# A minibinder at the strands and loop of a pyrophosphokinase

A tryptophan, set in a loop just beyond a cysteine, a proline and a glycine, marked one edge of the site. Beside it lay the end of a helix and leucine-rich strands bearing a lysine and a histidine. The target was 2-amino-4-hydroxy-6-hydroxymethyldihydropteridine pyrophosphokinase from Alphaproteobacteria, and its partner was a 65-residue minibinder. Every structure and binding verdict here came from prediction rather than measurement.

Target sequence: MAIGTNLPFEGRADGALVDAALERLAVEGLKVLLVSTYRVTEAWPDPADPPFTNAVALLHAGGRSAQGVLDTLLRVERAFGRRRGAPNAPRTLDLDLLDLDGIIVNATGLVLPHPGIARRRFVLEPLGEICPGWIHPVLRLSAADLLGRLSGAV

Starting binder: QRFSLRDFRSLSPVVRRKIEELLRALKEGRFTPDERETLILILKANFGGPNVEERAAFLEREAAQ

Predicted complex (target, then binder):
Amino acid sequence: MAIGTNLPFEGRADGALVDAALERLAVEGLKVLLVSTYRVTEAWPDPADPPFTNAVALLHAGGRSAQGVLDTLLRVERAFGRRRGAPNAPRTLDLDLLDLDGIIVNATGLVLPHPGIARRRFVLEPLGEICPGWIHPVLRLSAADLLGRLSGAV
Amino acid sequence: QRFSLRDFRSLSPVVRRKIEELLRALKEGRFTPDERETLILILKANFGGPNVEERAAFLEREAAQ
């Protein structure tokens, strides 16, 4: 799972907000096994926007389906003030399901592996830190291999 | 393939610290089935699923010495 934030929520920001989100996920029954180091990335397309704090976490789904995990992530995002679907909506918290045991899913609102993994340095770097043995279930490449194929940050 | 201490040392500092925390619980007689499952899942994420049980057993033996 990837985590990102660039706005404060209820008196927490940056790494403290990421910490609070991980604690809430554990309360919701998604045990946090590992978290990468936190990274600051420049906002895009406008670098004048607040920079993002990004991390990747390894979770234990506790027998939940891919949809059950996604529904939990969406509930936690909303609890942290995230509103999806509105243009320029605040991004207090982004929780992205990257992979669940290598399953391939192509359903409305649920695509696994996450379609953005292979192009996102801010995902691949922390993913490779905590999951170097992870292999992209379609491309059959590691996070390090995918990272080496990038020509720049996106 | 034989899992070794070199393989363990190749892990990132974040991963090594977490595994050392779990193995400390073993040395102190507090290693639960949940902690063993956590160790297995972390090893699977780092080295893949094949032989993960053998890797876990190796680390448990090294920590018990």
């Amino acid at each position: 799972m990837a985590i990102g934030t660039n706005l404060p929520f209820e008196g927490r920001a940056d790494g403290a907000l990421v910490d609070a989100a991980l604690e809430r996920l554990a309360v919701e029954g998604l045990k946090v096994l590992l978290v990468s180091t936190y990274r600051v990335t420049e906002a895009w397309p406008d670098p004048a926007d607040p920079p993002f704090t990004n991390a990747v976490a390894l979770l234990h789904a506790g027998g939940r389906s891919a949809q059950g995990v996604l529904d939990t992530l969406l509930r936690v995002e909303r609890a942290f003030g995230r509103r999806r679907g509105a243009p320029n909506a605040p991004r207090t918290l982004d929780l992205d399901l990257l992979d669940l045991d290598g399953i391939i899913v192509n359903a409305t609102g649920l695509v696994l592996p996450h379609p953005g993994i292979a192009r996102r340095r801010f995902v691949l770097e922390p993913l490779g830190e905590i999951c170097p043995g992870w292999i992209h279930p379609v491309l059959r490449l590691s996070a390090a291999d995918l990272l080496g194929r990038l020509s720049g940050a996106v | 393939q034989r899992f070794s201490l070199r393989d363990f040392r190749s892990l990132s500092p974040v991963v090594r610290r977490k595994i050392e925390e779990l193995l400390r619980a073993l040395k102190e007689g507090r290693f639960t089935p949940d902690e063993r499952e956590t160790l297995i899942l972390i090893l699977k994420a780092n080295f893949g699923g094949p032989n993960v049980e053998e890797r876990a057993a190796f680390l448990e033996r090294e920590a018990a010495q």

Each variant was made from, and compared with, the parent sequence, meaning the best design up to that point. All substitutions were in the binder.

## 1. T38V/A45L

T38V/A45L was predicted to bind about as tightly as the parent sequence. In helix 3, leucine 45 kept alanine's contacts with the target loop and reached further, touching target L58 and W134. Valine 38 still met target L33 but, lacking a hydroxyl, lost the hydrogen bond to target K31. The effects may have cancelled, or each may have been small. Neither substitution was kept.

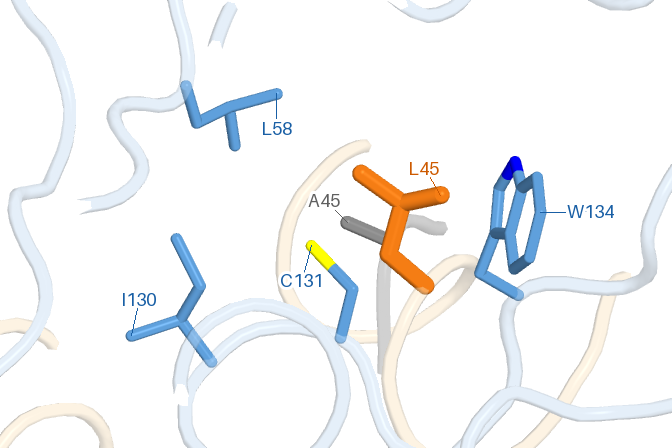
A45L among target L58, I130, C131 and W134, with the old side chain gray, the new one orange and target residues blue. Throughout, dashed lines are the polar contacts of just the one model drawn; the description keeps to bonds found in a majority of the models.

## 2. N46G/F47P

Modelled binding weakened after N46G/F47P, and the pair was dropped. The asparagine in helix 3 had hydrogen-bonded to the backbone of target I130 and rested against target P132; glycine kept only the backbone bond to target G133. Binder F47 had merely grazed that residue, and proline found no lasting partner. Lost contacts or a destabilized helix could have been responsible.

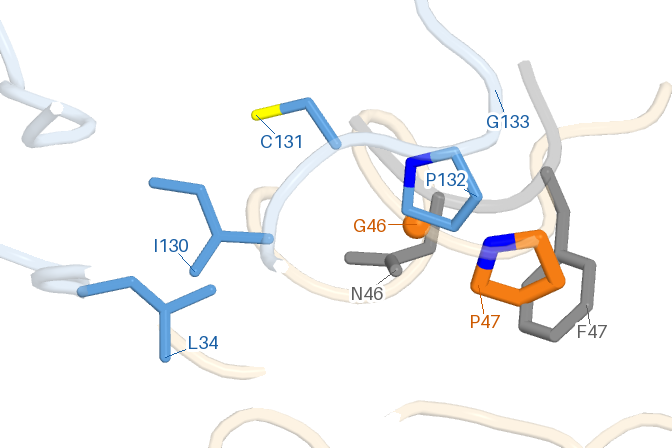
N46G/F47P beside target I130, C131, P132 and G133.

## 3. S12K/V15Y

Predicted affinity fell for S12K/V15Y, which was discarded. Binder S12, in a loop, had hydrogen-bonded to the backbone of target E129, while V15 in helix 2 lay against target I130. The variant could not be placed reliably, so crowding by the larger tyrosine was only a conjecture.

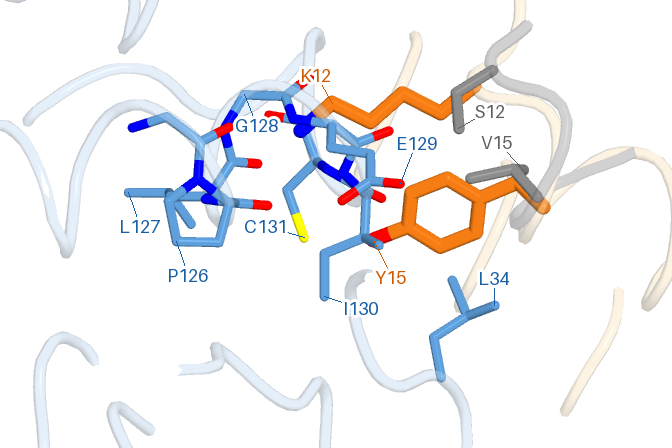
S12K/V15Y laid onto the parent's pose, near target L34, E129 and I130.

## 4. S12V/V14A

For S12V/V14A, the computed result was a loss of binding, and the parent sequence stood. Valine removed the serine hydroxyl beside target E129, and alanine shortened a helix 2 side chain that had only brushed the target around L34 and I130. No dependable pose emerged to show which mattered.

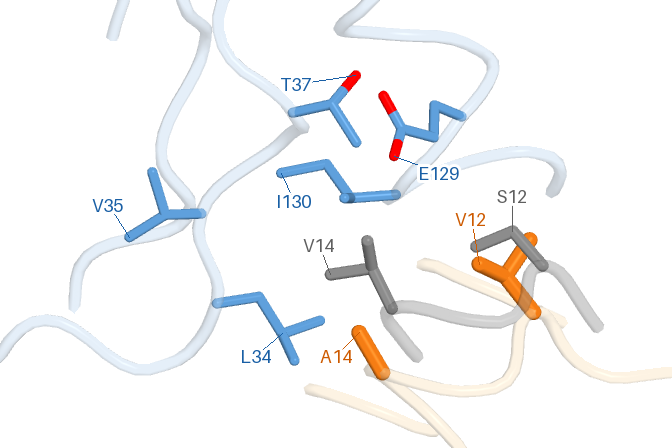
S12V/V14A with target L34, V35, T37, E129 and I130.

## 5. S12H/E37W

The binding prediction for S12H/E37W was essentially no change. Histidine stayed against target E129 without serine's hydrogen bond, while tryptophan in helix 3 added a hydrogen bond to target H60, which glutamate had simply touched. The serine's bond thus seemed replaceable, although the variant was not retained.

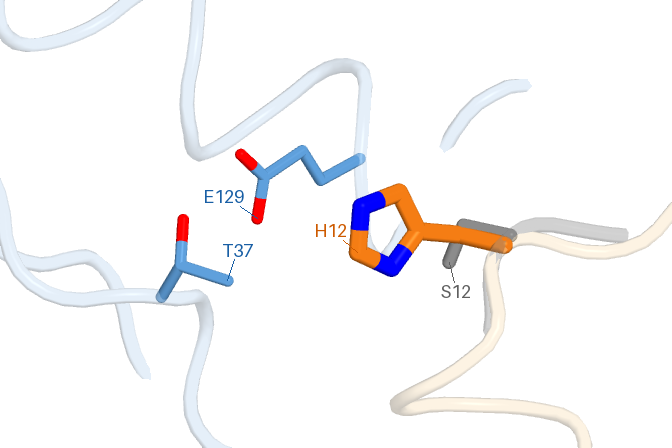
S12H near target T37 and E129.

## 6. S12D/E37K

S12D/E37K was expected to bind more loosely than the parent sequence and was set aside. Aspartate introduced a negative charge where serine had met target E129, and lysine reversed the charge next to target H60. Repulsion from E129 was plausible, but the pose was too uncertain to confirm it.

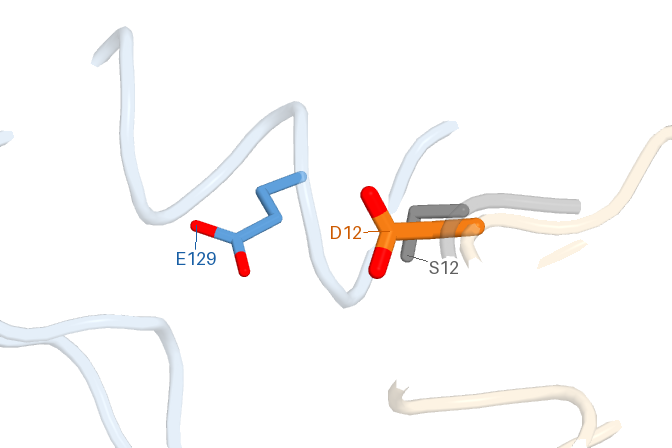
S12D beside target E129.

## 7. S12E/V14N/A45R

Modelled binding dropped sharply after S12E/V14N/A45R, and none was kept. No trustworthy pose was found. Judged from the parent's contacts, glutamate may have been repelled by target E129, and arginine may have suited the nonpolar spot beside target C131 poorly. The effect of a polar residue at binder position 14 could not be separated from these.

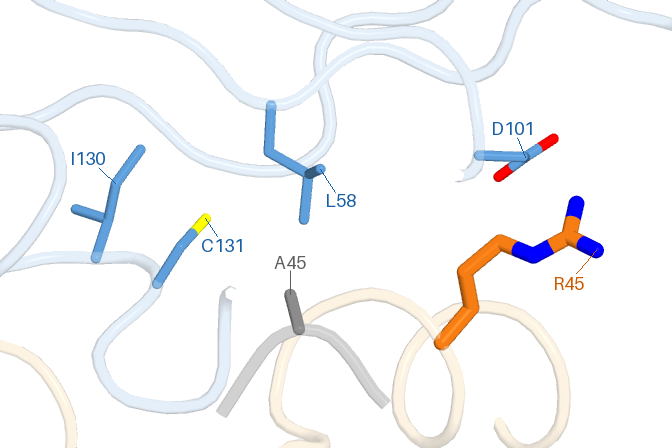
A45R laid onto the parent's pose, with target L58, D101, I130 and C131.

## 8. V15I/K18L/N46K

Predicted affinity declined for V15I/K18L/N46K, leaving the parent sequence in place. In helix 2, V15 had touched target I130 and K18 had touched target L34. Lysine 46 replaced the amide that bonded to the target backbone, a possible cause, though the new contacts could not be established.

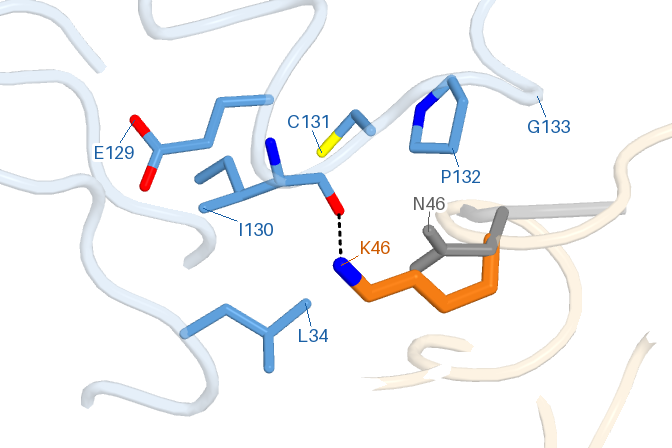
N46K near target I130, C131, P132 and G133.

## 9. S12A/A45M

For S12A/A45M, the computed result was a gain in binding, and it became the parent sequence. Methionine extended to target L58 while preserving contact with C131 and the backbone bonds to G133 and W134. Alanine 12 touched target E129 without a hydrogen bond, and binder T38 lost its bond to target K31. A flexible nonpolar chain at 45 may have outweighed these losses, but leucine had also reached L58 in variant 1, so that contact alone did not explain the gain.

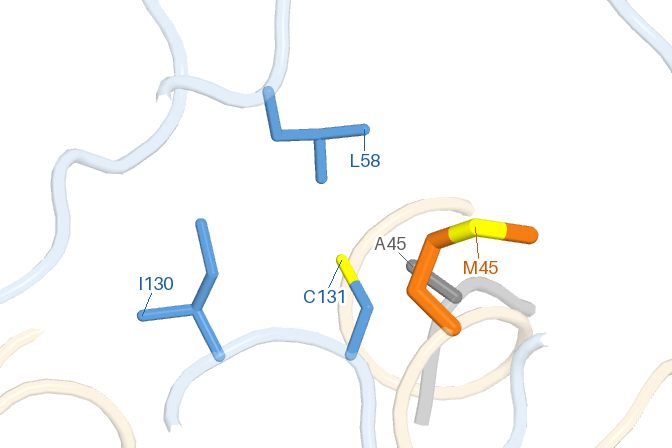
A45M among target L58, I130 and C131.

## 10. T38M/N46Q

The binding prediction for T38M/N46Q was a gain, and both were carried forward. Threonine had touched only target L33, whereas methionine spread across K31, L33 and H60. Glutamine, one methylene longer than asparagine, kept the same contacts, including the bond to the backbone of target I130. Binder M45 also reached target W134, although binder A12 and V15 drew away from the target helix. Wider coverage of the strands probably helped, but neither substitution was tested alone.

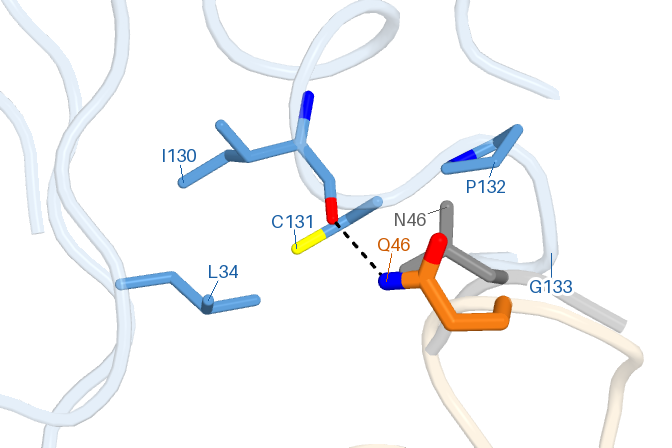
N46Q beside target I130, C131, P132 and G133.

## 11. R24Q/I42V

R24Q/I42V was predicted to be on a par with the parent sequence and was not adopted. Position 24 in helix 2 made no persistent contact with either side chain. In helix 3, valine met target L33 as isoleucine had, suggesting that a slightly smaller branched residue sufficed.

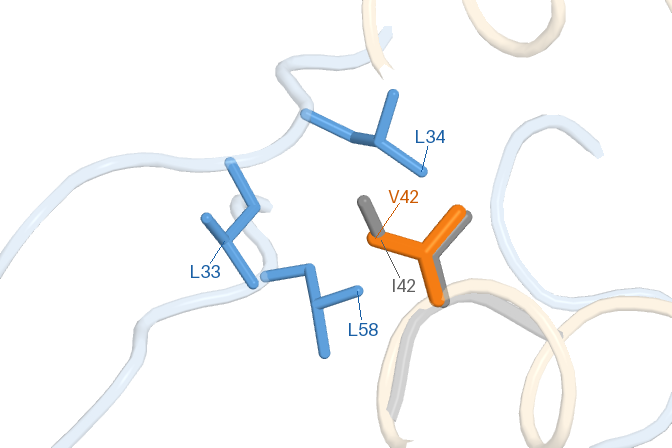
I42V with target L33, L34 and L58.

## 12. K18S/L41M/G48R

Modelled binding held about level after K18S/L41M/G48R, so the parent sequence remained. Serine removed a positive charge near target K31 and hydrogen-bonded to the backbone of target L33. Methionine 41 added target H60 to leucine's contacts with L33 and L58. Arginine, replacing a loop glycine, touched target I135, hydrogen-bonded to S142 and formed a salt bridge with D145. Binder Q46, however, lost its hold on target P132 and G133, perhaps offsetting these additions.

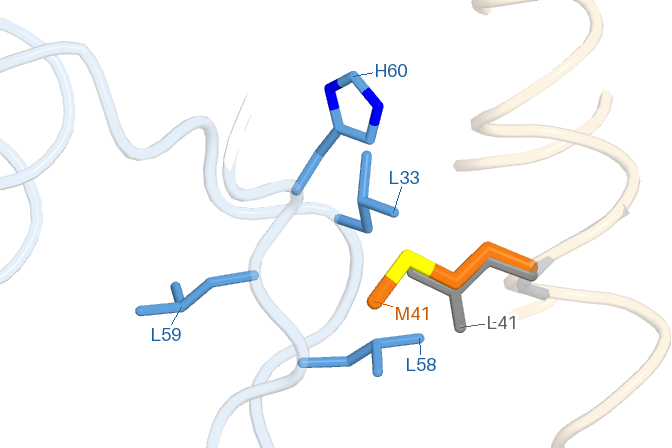
L41M among target L33, L58, L59 and H60.

## 13. D34L/L41V/Q46L

Predicted affinity fell steeply for D34L/L41V/Q46L, and these helix 3 substitutions were rejected. Leucine 46 remained against target P132 but could not reproduce the amide's bond to the backbone of target I130. Leucine 34 nearly lost aspartate's contact with target H60, while valine 41 kept its partners. The missing amide fitted the losses in variants 2 and 8, though reduced contact with H60 may also have contributed.

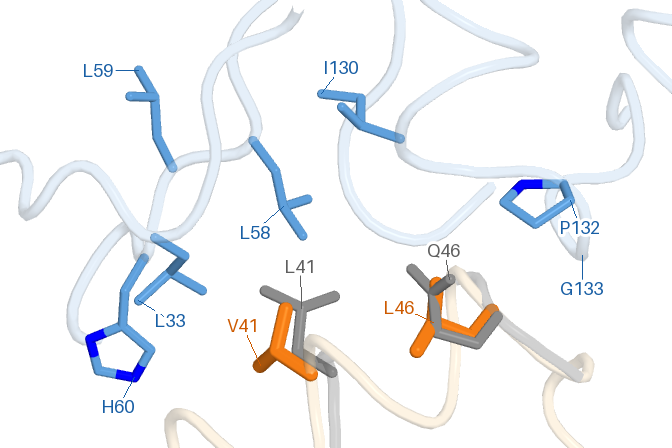
L41V/Q46L with target L33, L58, H60, I130, P132 and G133.

## 14. A12I/D34E/V52A

For A12I/D34E/V52A, the computed result was stronger binding, making it the new parent sequence. Glutamate kept aspartate's contact with target H60 and, with its longer reach, formed a salt bridge to target K31. Isoleucine 12 restored the contact with target E129 that alanine had by then lost. Position 52, in helix 4, stayed off the interface. The salt bridge and renewed packing were both plausible contributors.

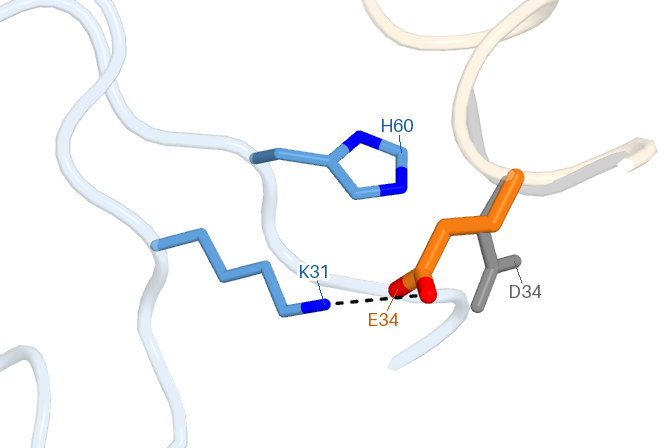
D34E beside target K31 and H60.

## 15. K18F/I42M

The binding prediction for K18F/I42M was a large loss, and the pair was discarded. Lysine had lain across target L33 and L34, but phenylalanine met only L33, and methionine gave up isoleucine's contact with that residue. Binder I12 moved from target E129 to L22, suggesting that the new side chains fitted the strand poorly and displaced the binder.

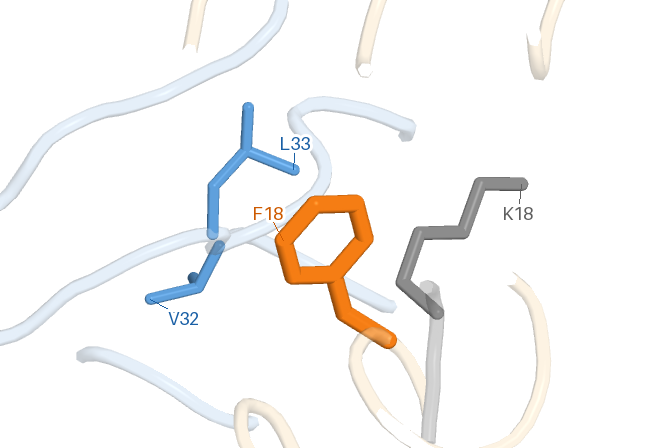
K18F near target V32 and L33, with the parent laid onto the new pose.

## 16. I42K/K44L

I42K/K44L was expected to bind far more loosely than the parent sequence and was not kept. Binder I42 had rested on target L33, whereas binder K44 had only skimmed target G133. A charge among the target's leucines seemed the likelier cause, although there was no reliable pose to inspect.

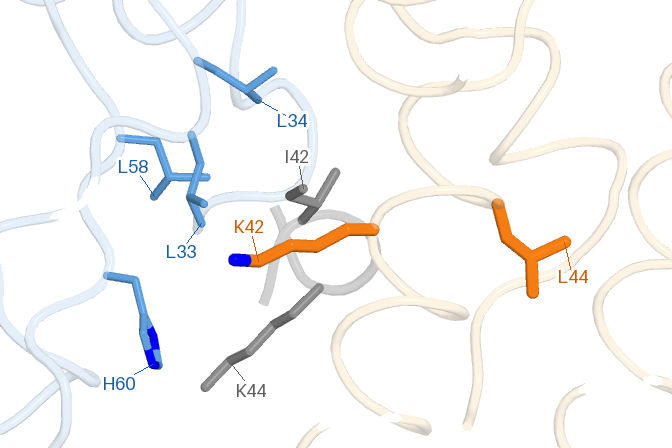
I42K/K44L laid onto the parent's pose, with target L33, L34, L58 and H60.

## The final design and the target's preferences

The best design was variant 14, predicted to bind far better than the start, from which it differed by S12I/D34E/T38M/A45M/N46Q/V52A. Its interface was modelled with confidence.

Final binder: QRFSLRDFRSLIPVVRRKIEELLRALKEGRFTPEEREMLILILKMQFGGPNAEERAAFLEREAAQ

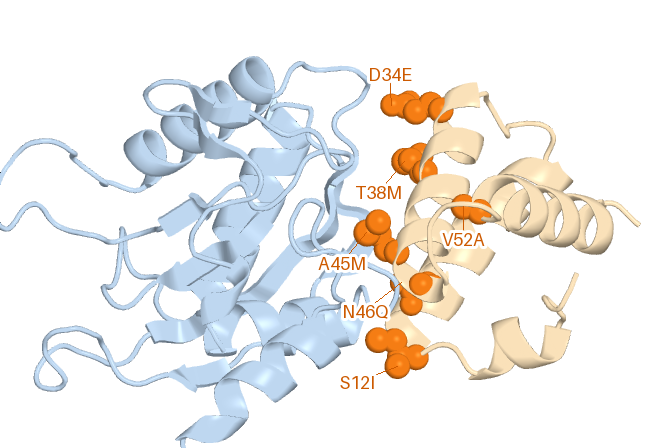
The final complex, with the target pale blue, the binder pale orange and side chains that differ from the start as orange spheres.

The predictions favored a nonpolar face on helix 3 against the target's leucine-rich strands. Binder M38, L41 and I42 covered target L33, with valine tolerated at 42, and binder M45 spanned target L58, C131 and W134. Binder V15 and K18 added contact with target L34, and an uncharged I12 lay against target E129. Polar residues flanked the nonpolar face: a glutamate at 34 paired with target K31, and an amide at 46 bonded to the backbone of target I130, beside main-chain bonds to target G133.

The predictions disfavored variants that removed the amide at binder position 46, placed a charge at 12, 42 or 45, or combined an aromatic ring at 18 with methionine at 42. Because substitutions always came in groups, each of these preferences remained an inference.